# Editing an antibody Fv against MLP328

The target is MLP-like protein 328 (MLP328) from Arabidopsis thaliana: MATSGTYVTEVPLKGSAEKHYKRWRSENHLFPDAIGHHIQGVTIHDGEWDSHGAIKIWNYTCDGKPEVFKERREIDDENMAVTFRGLEGHVMEQLKVYDVIFQFIQKSPDDIICKITMIWEKQNDDMPEPSNYMKFVKSLAADMDDHVLKA

The starting Fv, numbered sequentially along each chain: VH: EVQLVQSGAEVKKPGSSVKVSCKASGGTFSDYAIGWVRQAPGQGLEWMGGIIPIFGTTDYAQKFQGRVTITADESTTTAYMELSGLTSDDTAVYYCARVDYSRWGYFDYWGQGTTVTVSS VL: EIVLTQSPDFQSVTPKEKVTITCRASQSIGSNLHWYQQKPDQPPKLLIKYASQSISGVPSRFSGSGSGTDFTLTINGLEAEDAGTYYCHQSYSLPYTFGPGTKVDIK

A model of the two together, with the target as the first chain:
Amino acid sequence: MATSGTYVTEVPLKGSAEKHYKRWRSENHLFPDAIGHHIQGVTIHDGEWDSHGAIKIWNYTCDGKPEVFKERREIDDENMAVTFRGLEGHVMEQLKVYDVIFQFIQKSPDDIICKITMIWEKQNDDMPEPSNYMKFVKSLAADMDDHVLKA
Amino acid sequence: EVQLVQSGAEVKKPGSSVKVSCKASGGTFSDYAIGWVRQAPGQGLEWMGGIIPIFGTTDYAQKFQGRVTITADESTTTAYMELSGLTSDDTAVYYCARVDYSRWGYFDYWGQGTTVTVSS
Amino acid sequence: EIVLTQSPDFQSVTPKEKVTITCRASQSIGSNLHWYQQKPDQPPKLLIKYASQSISGVPSRFSGSGSGTDFTLTINGLEAEDAGTYYCHQSYSLPYTFGPGTKVDIK
Repeated sequence: MATSGTYVTEVPLKGSAEKHYKRWRSENHLFPDAIGHHIQGVTIHDGEWDSHGAIKIWNYTCDGKPEVFKERREIDDENMAVTFRGLEGHVMEQLKVYDVIFQFIQKSPDDIICKITMIWEKQNDDMPEPSNYMKFVKSLAADMDDHVLKA
Repeated sequence: EVQLVQSGAEVKKPGSSVKVSCKASGGTFSDYAIGWVRQAPGQGLEWMGGIIPIFGTTDYAQKFQGRVTITADESTTTAYMELSGLTSDDTAVYYCARVDYSRWGYFDYWGQGTTVTVSS
Repeated sequence: EIVLTQSPDFQSVTPKEKVTITCRASQSIGSNLHWYQQKPDQPPKLLIKYASQSISGVPSRFSGSGSGTDFTLTINGLEAEDAGTYYCHQSYSLPYTFGPGTKVDIK
């Protein structure tokens, strides 16, 4: 019985790893316009939009339910990776650890991979594993692809 | 259908407090943010703060920090805004408002407003 | 805190004509700008969300455009019932702020 774990997946995307990384690292205020059926709002709570250690609040719809999530981000420019560390939110009622890493890796001139790593620990043994949240974040990366390509 | 119904008009003396209620019906109360916006006579809109009831999380505009307390009661689906240390500058219509899909963003459902008059 | 300005403060417009209202932010806010209409003695009513997204039940003559610092609300073919005050509102960062309003009257 797993009470903690790590999910890893890869989402194939098009274009520039740097442009995708910049969107996720620094430009989350563009998410409601780009993928508004998933993300209805992003608000900076503390710090700057592009700063390491900034705290942002996300309003999103997962499995037809509106939810809220507050995260502190860690920026790793060398690896084009951003980590969202869970602080508060609906997901934190299910999980006491919820960290999601988005890393963008250039494979060829027009093809990239978004590697998503989700580190989690349940609040208790009765809670479900967060497979629905992994499905959700995969869909965010996939659906954002078209918007980044147009930019 | 979402509705926000606010408590009635109040007349208050300087230095006192006012507590305005906002009862929500329709939809799920605990998952949505309730914000408070006021409007002085002949003036524009001013955001005061808000609450996410399921978490009890509040945020206040700095101008009102220390004077405003926003609370929510899930059992009655009612949010409250209490403003203390009233002056004549606090004479305004006070609105509660809600985002249909969870938290701070745009306000698509508004209460009818509560007029608070501060006079000696 | 982000300051929003609006232009003009007041317009008197002949029915069926086009109304243009601008909102300018003190810094870039992406598309995190919303428009409201307020008629006398009524609460505000949401018209446009996220700069340009339509709201169910709002007449199609209302449209929004812009991003970054400069935003426009357009009423294409003013109706008598559109008289009122129009406010922009930013949701980019706390505290949320509103523009000072643009009053529109029927000439």

All structures and binding outcomes here are computed predictions, and none has been checked by experiment.

## Candidate 1

Is heavy-chain Y101->W/light-chain N32->Y predicted to hurt or help binding?

Neither. Both edits add aromatic bulk, in CDR-H3 and CDR-L1 respectively, but this candidate fares as poorly as the start. Neither design can be placed reliably on the target, so there are no contacts to compare. The start remains the running best.

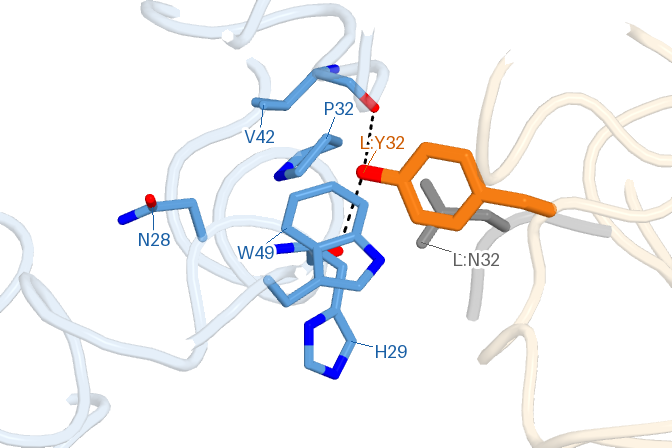
Light-chain N32->Y with target H29, P32 and V42, showing the old side chain in gray, the new one in orange and target residues in blue. Here and below, any dashes link polar atoms that lie close in one sampled model; only those that persist from model to model count as bonds in the text.

## Candidate 2

Is any binding penalty expected from heavy-chain W104->R/light-chain Y92->S?

None, and no bonus either. CDR-H3 trades a large ring for a long, positively charged side chain, and CDR-L3 trades a ring for a small polar group. The binding mode stays unresolved, and both edits are dropped.

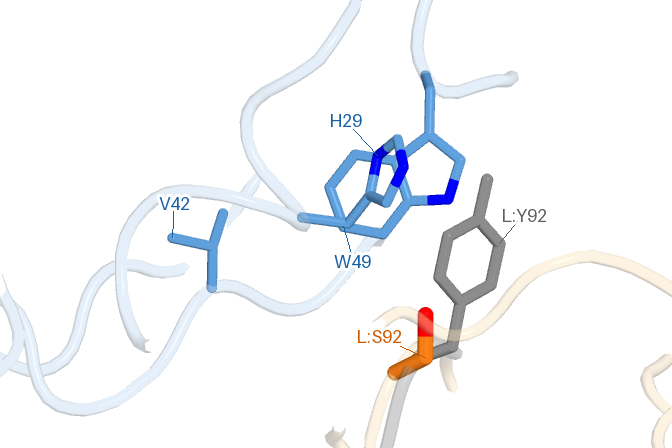
Light-chain Y92->S with target H29, V42 and W49.

## Candidate 3

Would light-chain Y92->S alone make a stronger or a weaker predicted binder?

Neither; it seems just as poor. Removing this ring still leaves no trustworthy placement, so the result says little about what the position needs. The running best is unchanged.

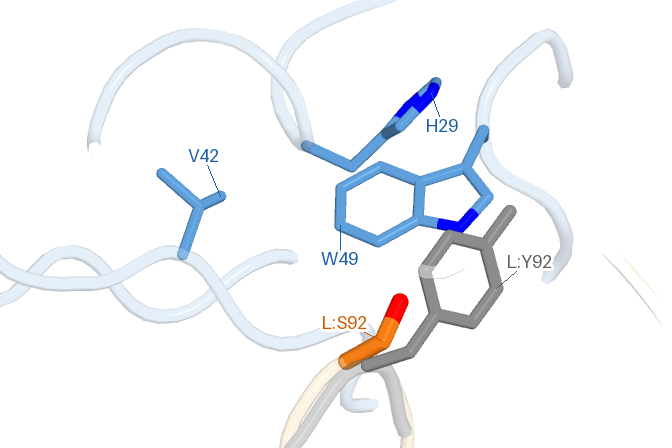
Light-chain Y92->S, drawn with target H29, V42 and W49.

## Candidate 4

Does heavy-chain T58->A/Y101->W make this a better binder in the predictions?

No, it is no different. CDR-H2 loses a hydroxyl and a branch while CDR-H3 gains a larger ring, and the Fv still has no dependable position on the target. Despite the tie, this candidate becomes the running best, and both edits carry forward.

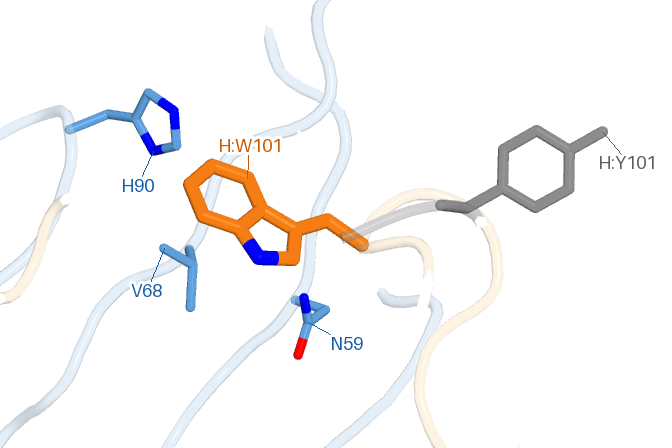
Heavy-chain Y101->W with target N59, V68 and H90, the old binder overlaid on the new pose.

## Candidate 5

Is heavy-chain R103->W modelled as affinity-enhancing, affinity-reducing or affinity-neutral?

Affinity-neutral, by prediction. Replacing a flexible, charged CDR-H3 side chain with a broad hydrophobic ring leaves the complex as ill-defined as before. The running best keeps its arginine.

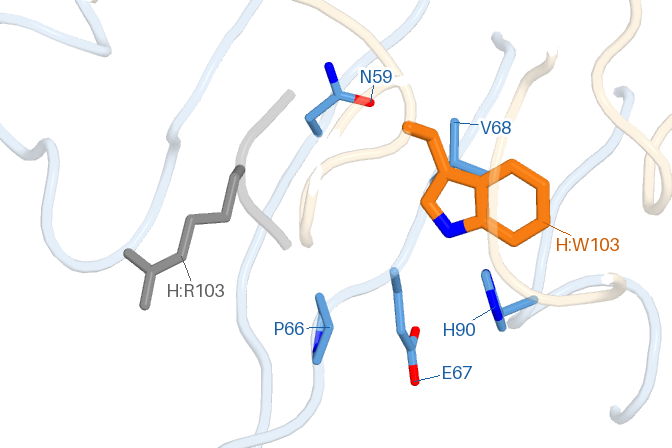
Heavy-chain R103->W with target N59, P66, E67 and V68, the old binder overlaid on the new pose.

## Candidate 6

Does heavy-chain W101->Y/R103->W/light-chain S93->R hurt or help computed binding?

Neither. CDR-H3 regains its original tyrosine and takes a tryptophan two places along, while CDR-L3 gains a positive charge. No credible interface emerges from which to judge these side chains, and candidate 4 remains the running best.

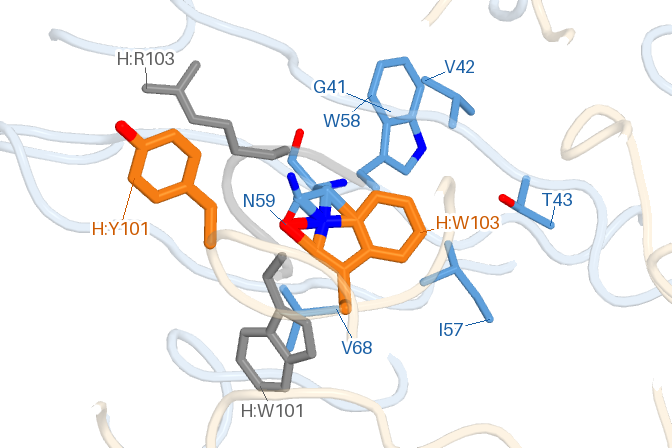
Heavy-chain W101->Y/R103->W with target T43, I57, N59 and V68, the old binder overlaid on the new pose.

## Candidate 7

Is there any predicted binding penalty from light-chain S31->H/S93->M?

None, but no gain either. Two small serines give way to an imidazole ring in CDR-L1 and a flexible hydrophobic side chain in CDR-L3. Where the Fv sits remains uncertain, and neither edit is kept.

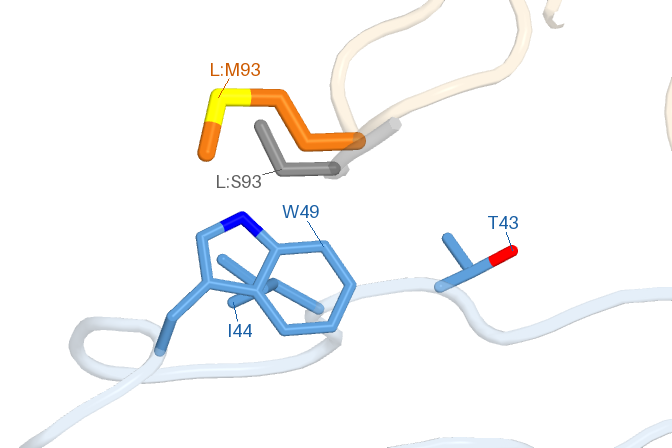
Light-chain S93->M with target T43, I44 and W49.

## Candidate 8

Would heavy-chain W104->S/light-chain S31->R/N32->Y/S93->R give a stronger or a weaker predicted binder?

Stronger, it seems. The Fv now has a defined position on the target. Light-chain R31 forms a salt bridge with target D33, and light-chain Y32 hydrogen-bonds to the backbone of target V42. Light-chain R93 lies against target I44, hydrogen-bonds to the backbone of target G47 and pairs with target E48. Heavy-chain S104 only grazes target Q40 and N59.

The arginines plausibly suit these acidic sites, and removing the tryptophan may make room for CDR-H3. No single edit can take the credit, however, and light-chain N32->Y and S93->R each appear in earlier combinations without benefit. All four edits enter the running best.

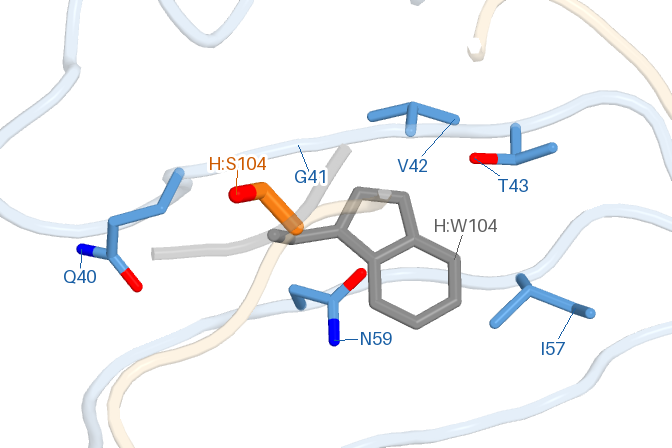
Heavy-chain W104->S with target Q40, T43, I57 and N59.

## Candidate 9

Does heavy-chain G105->Y/light-chain Y92->S make a better binder as modelled?

No, it is about the same. Heavy-chain G105 has no consistent contact, whereas tyrosine there rests against target T43 and N59 and hydrogen-bonds to the latter. Light-chain S92 keeps the backbone hydrogen bond with target I44, but loses the tyrosine's packing against target H29 and W49 and its hydrogen bond to that tryptophan.

Elsewhere, heavy-chain T57 gains a hydrogen bond to target E88, while heavy-chain F55 and R103 lose contact with target I57 and Q40, respectively. Gains and losses may cancel out. Candidate 8 remains the running best.

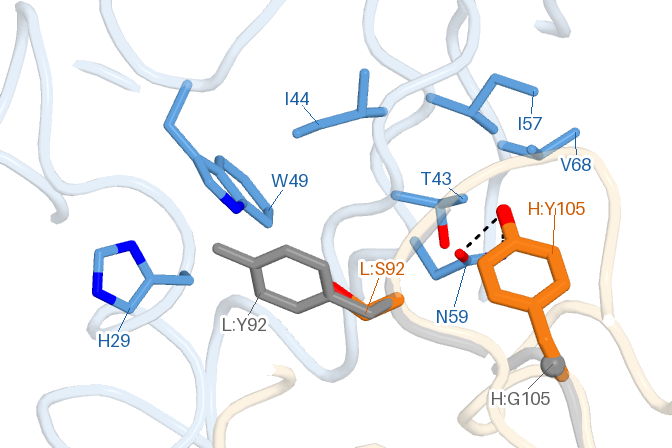
Heavy-chain G105->Y/light-chain Y92->S with target H29, T43, I44, W49 and N59.

## Candidate 10

On this running best, is heavy-chain R103->W predicted to enhance affinity, reduce it or leave it alone?

It reduces predicted affinity. The arginine leans against target Q40, but with tryptophan in its place the whole complex becomes uncertain again. The rigid ring may be hard to fit into the loop as it stands, though no reliable contacts remain to confirm this. The same edit's neutral result in candidate 5 probably reflects having no defined interface to lose. It is dropped.

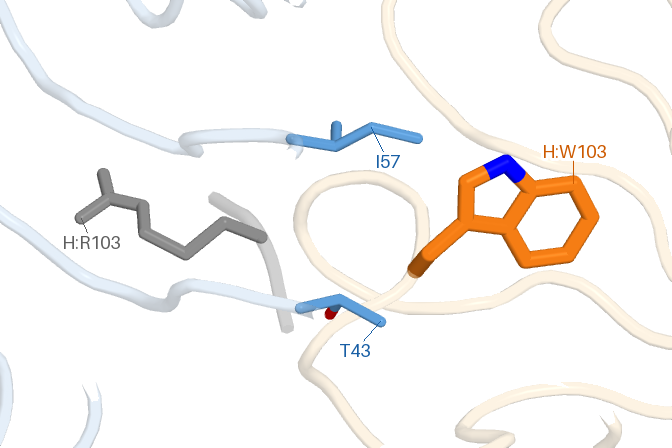
Heavy-chain R103->W with target T43 and I57, the old binder overlaid on the new pose.

## Candidate 11

Is heavy-chain S102->G/R103->W expected to hurt or help binding?

Neither, to any clear degree. Heavy-chain S102 only brushes target Q40 and P66, while the glycine makes a backbone hydrogen bond to target N59. Heavy-chain W103 meets the hydrophobic target I57, replacing the arginine's contact with target Q40. Heavy-chain W101 gains packing against target Q40 and N59, and heavy-chain F55 against target F69, but light-chain L94 loses target H45.

Compared with candidate 10, the glycine makes the tryptophan tolerable, perhaps by letting the loop bend differently. The pair offers no net advantage, so candidate 8 stays.

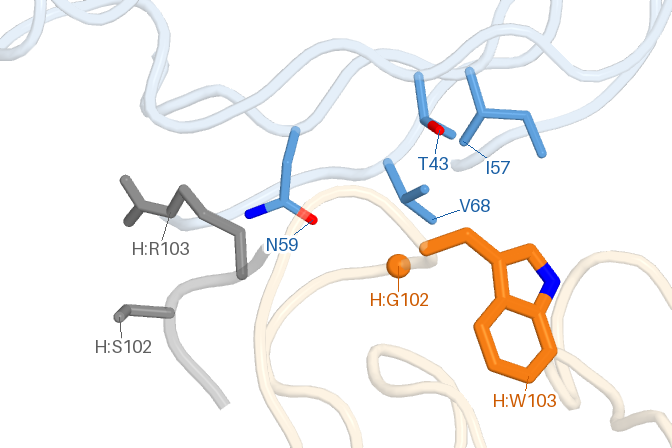
Heavy-chain S102->G/R103->W with target T43, I57, N59 and V68, the old binder overlaid on the new pose.

## Candidate 12

Does heavy-chain D31->S/S104->P carry any computed binding penalty?

None; the prediction is a bonus. Heavy-chain P104 sits against target Q40 and N59, which the serine only skims, although heavy-chain R103 loses its own contact with target Q40. Proline offers a compact nonpolar ring and may also stiffen CDR-H3 in a useful shape.

Heavy-chain position 31, in CDR-H1, has no lasting target contact before or after. That makes proline the likelier cause, although this pair does not isolate it. Both edits join the running best.

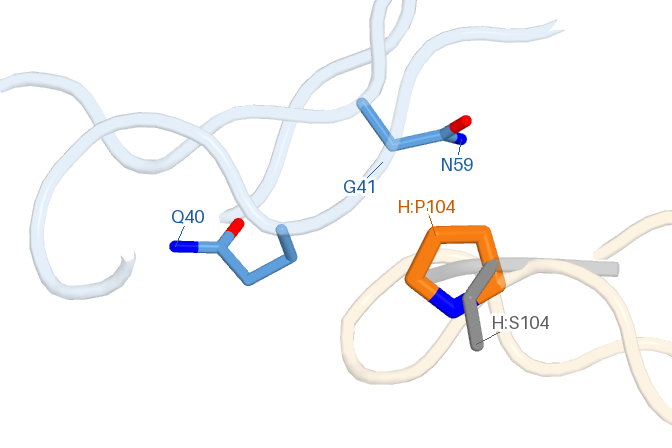
Heavy-chain S104->P with target Q40, G41 and N59.

## Candidate 13

Would heavy-chain P104->S/light-chain Q27->L be stronger or weaker in modelled binding?

Weaker, it seems. The serine touches and hydrogen-bonds to target N59 but lacks the proline's packing against target Q40. Heavy-chain I54 also loses target G89, while heavy-chain W101 gains target E67 and light-chain L94 gains target T43.

Light-chain position 27, in CDR-L1, makes no persistent contact with either side chain. Losing proline is therefore the more plausible cause, and a new hydrogen bond does not appear to make up for it. Candidate 12 remains the running best.

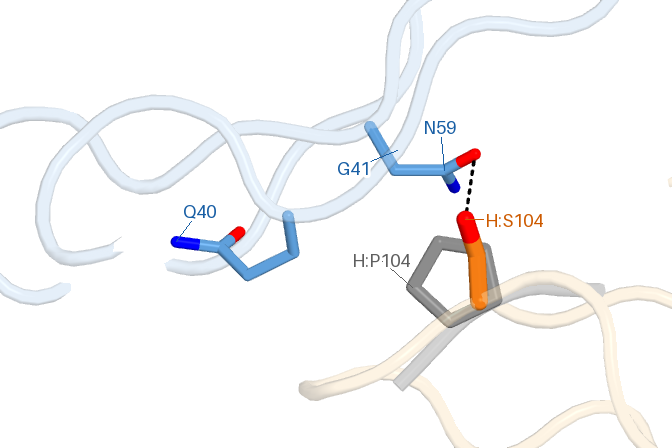
Heavy-chain P104->S with target Q40, G41 and N59.

## Candidate 14

Does heavy-chain P104->T/light-chain Y92->S make a better predicted binder?

No, it is much the same. Threonine gives up the proline's contact with target Q40 but packs against and hydrogen-bonds to target N59. Nearby, heavy-chain S102 gains hydrogen bonds to target N59 and the backbone of target P66, and also rests against that proline. Light-chain S92 again keeps the backbone bond to target I44 while losing target H29 and W49, and light-chain L94 loses target H45.

Threonine's extra methyl group and the new CDR-H3 contacts may offset the losses, but the two edits' effects cannot be separated. Neither is kept.

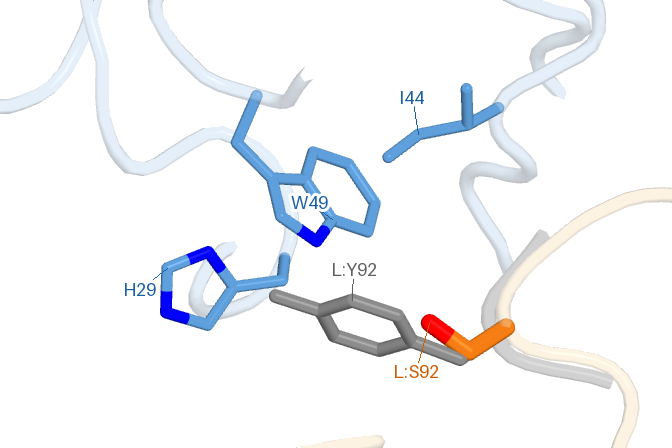
Light-chain Y92->S with target H29, I44 and W49.

## The resulting design

The overall best is candidate 12: VH: EVQLVQSGAEVKKPGSSVKVSCKASGGTFSSYAIGWVRQAPGQGLEWMGGIIPIFGTADYAQKFQGRVTITADESTTTAYMELSGLTSDDTAVYYCARVDWSRPGYFDYWGQGTTVTVSS VL: EIVLTQSPDFQSVTPKEKVTITCRASQSIGRYLHWYQQKPDQPPKLLIKYASQSISGVPSRFSGSGSGTDFTLTINGLEAEDAGTYYCHQSYRLPYTFGPGTKVDIK

It differs from the start by heavy-chain D31->S/T58->A/Y101->W/W104->P and light-chain S31->R/N32->Y/S93->R. Its predicted binding is far better than the start's, although the modelled interface is still weak.

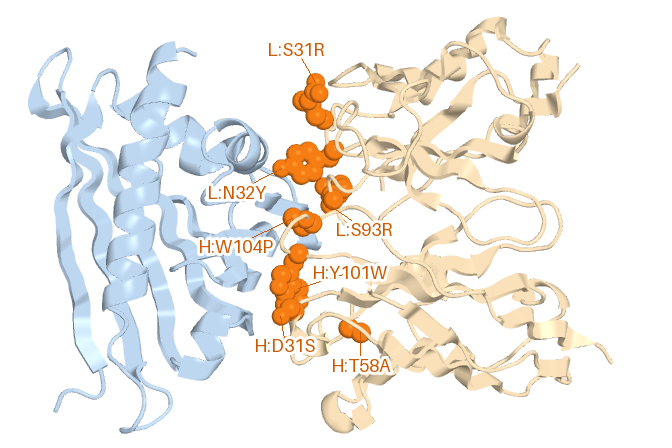
The final complex, with the target in pale blue, the binder in pale orange and side chains that differ from the start as orange spheres.

## What MLP328 wants from a binder

In the light chain, the predictions favor a CDR-L3 whose backbone, at positions 92 and 94, hydrogen-bonds with that of target I44. They also favor a combination that includes a long, positive light-chain R93 reaching target E48 and an aromatic light-chain Y32, which ends up against target H29. Light-chain R31 belongs to that combination, but its salt bridge is not among the final contacts. Light-chain Y92 covers target H29 and W49, although serine is tolerated alongside CDR-H3 edits.

In the heavy chain, the hydrophobic I52, I54 and F55 cover a target patch that includes I57, V68, G89 and H90. Heavy-chain G56 and T57 hydrogen-bond to target E88, and heavy-chain D59 to target H45. These CDR-H2 positions are never varied, so their importance is inferred from contacts alone. In CDR-H3, W101 lies against target N59 and V68, and the predictions favor a compact side chain at heavy-chain position 104: proline, or possibly threonine.

The predictions argue against returning heavy-chain position 104 to serine, and give no support to bulky tryptophan or arginine there. They also disfavor tryptophan at heavy-chain position 103 unless glycine precedes it, and even then it brings no expected gain.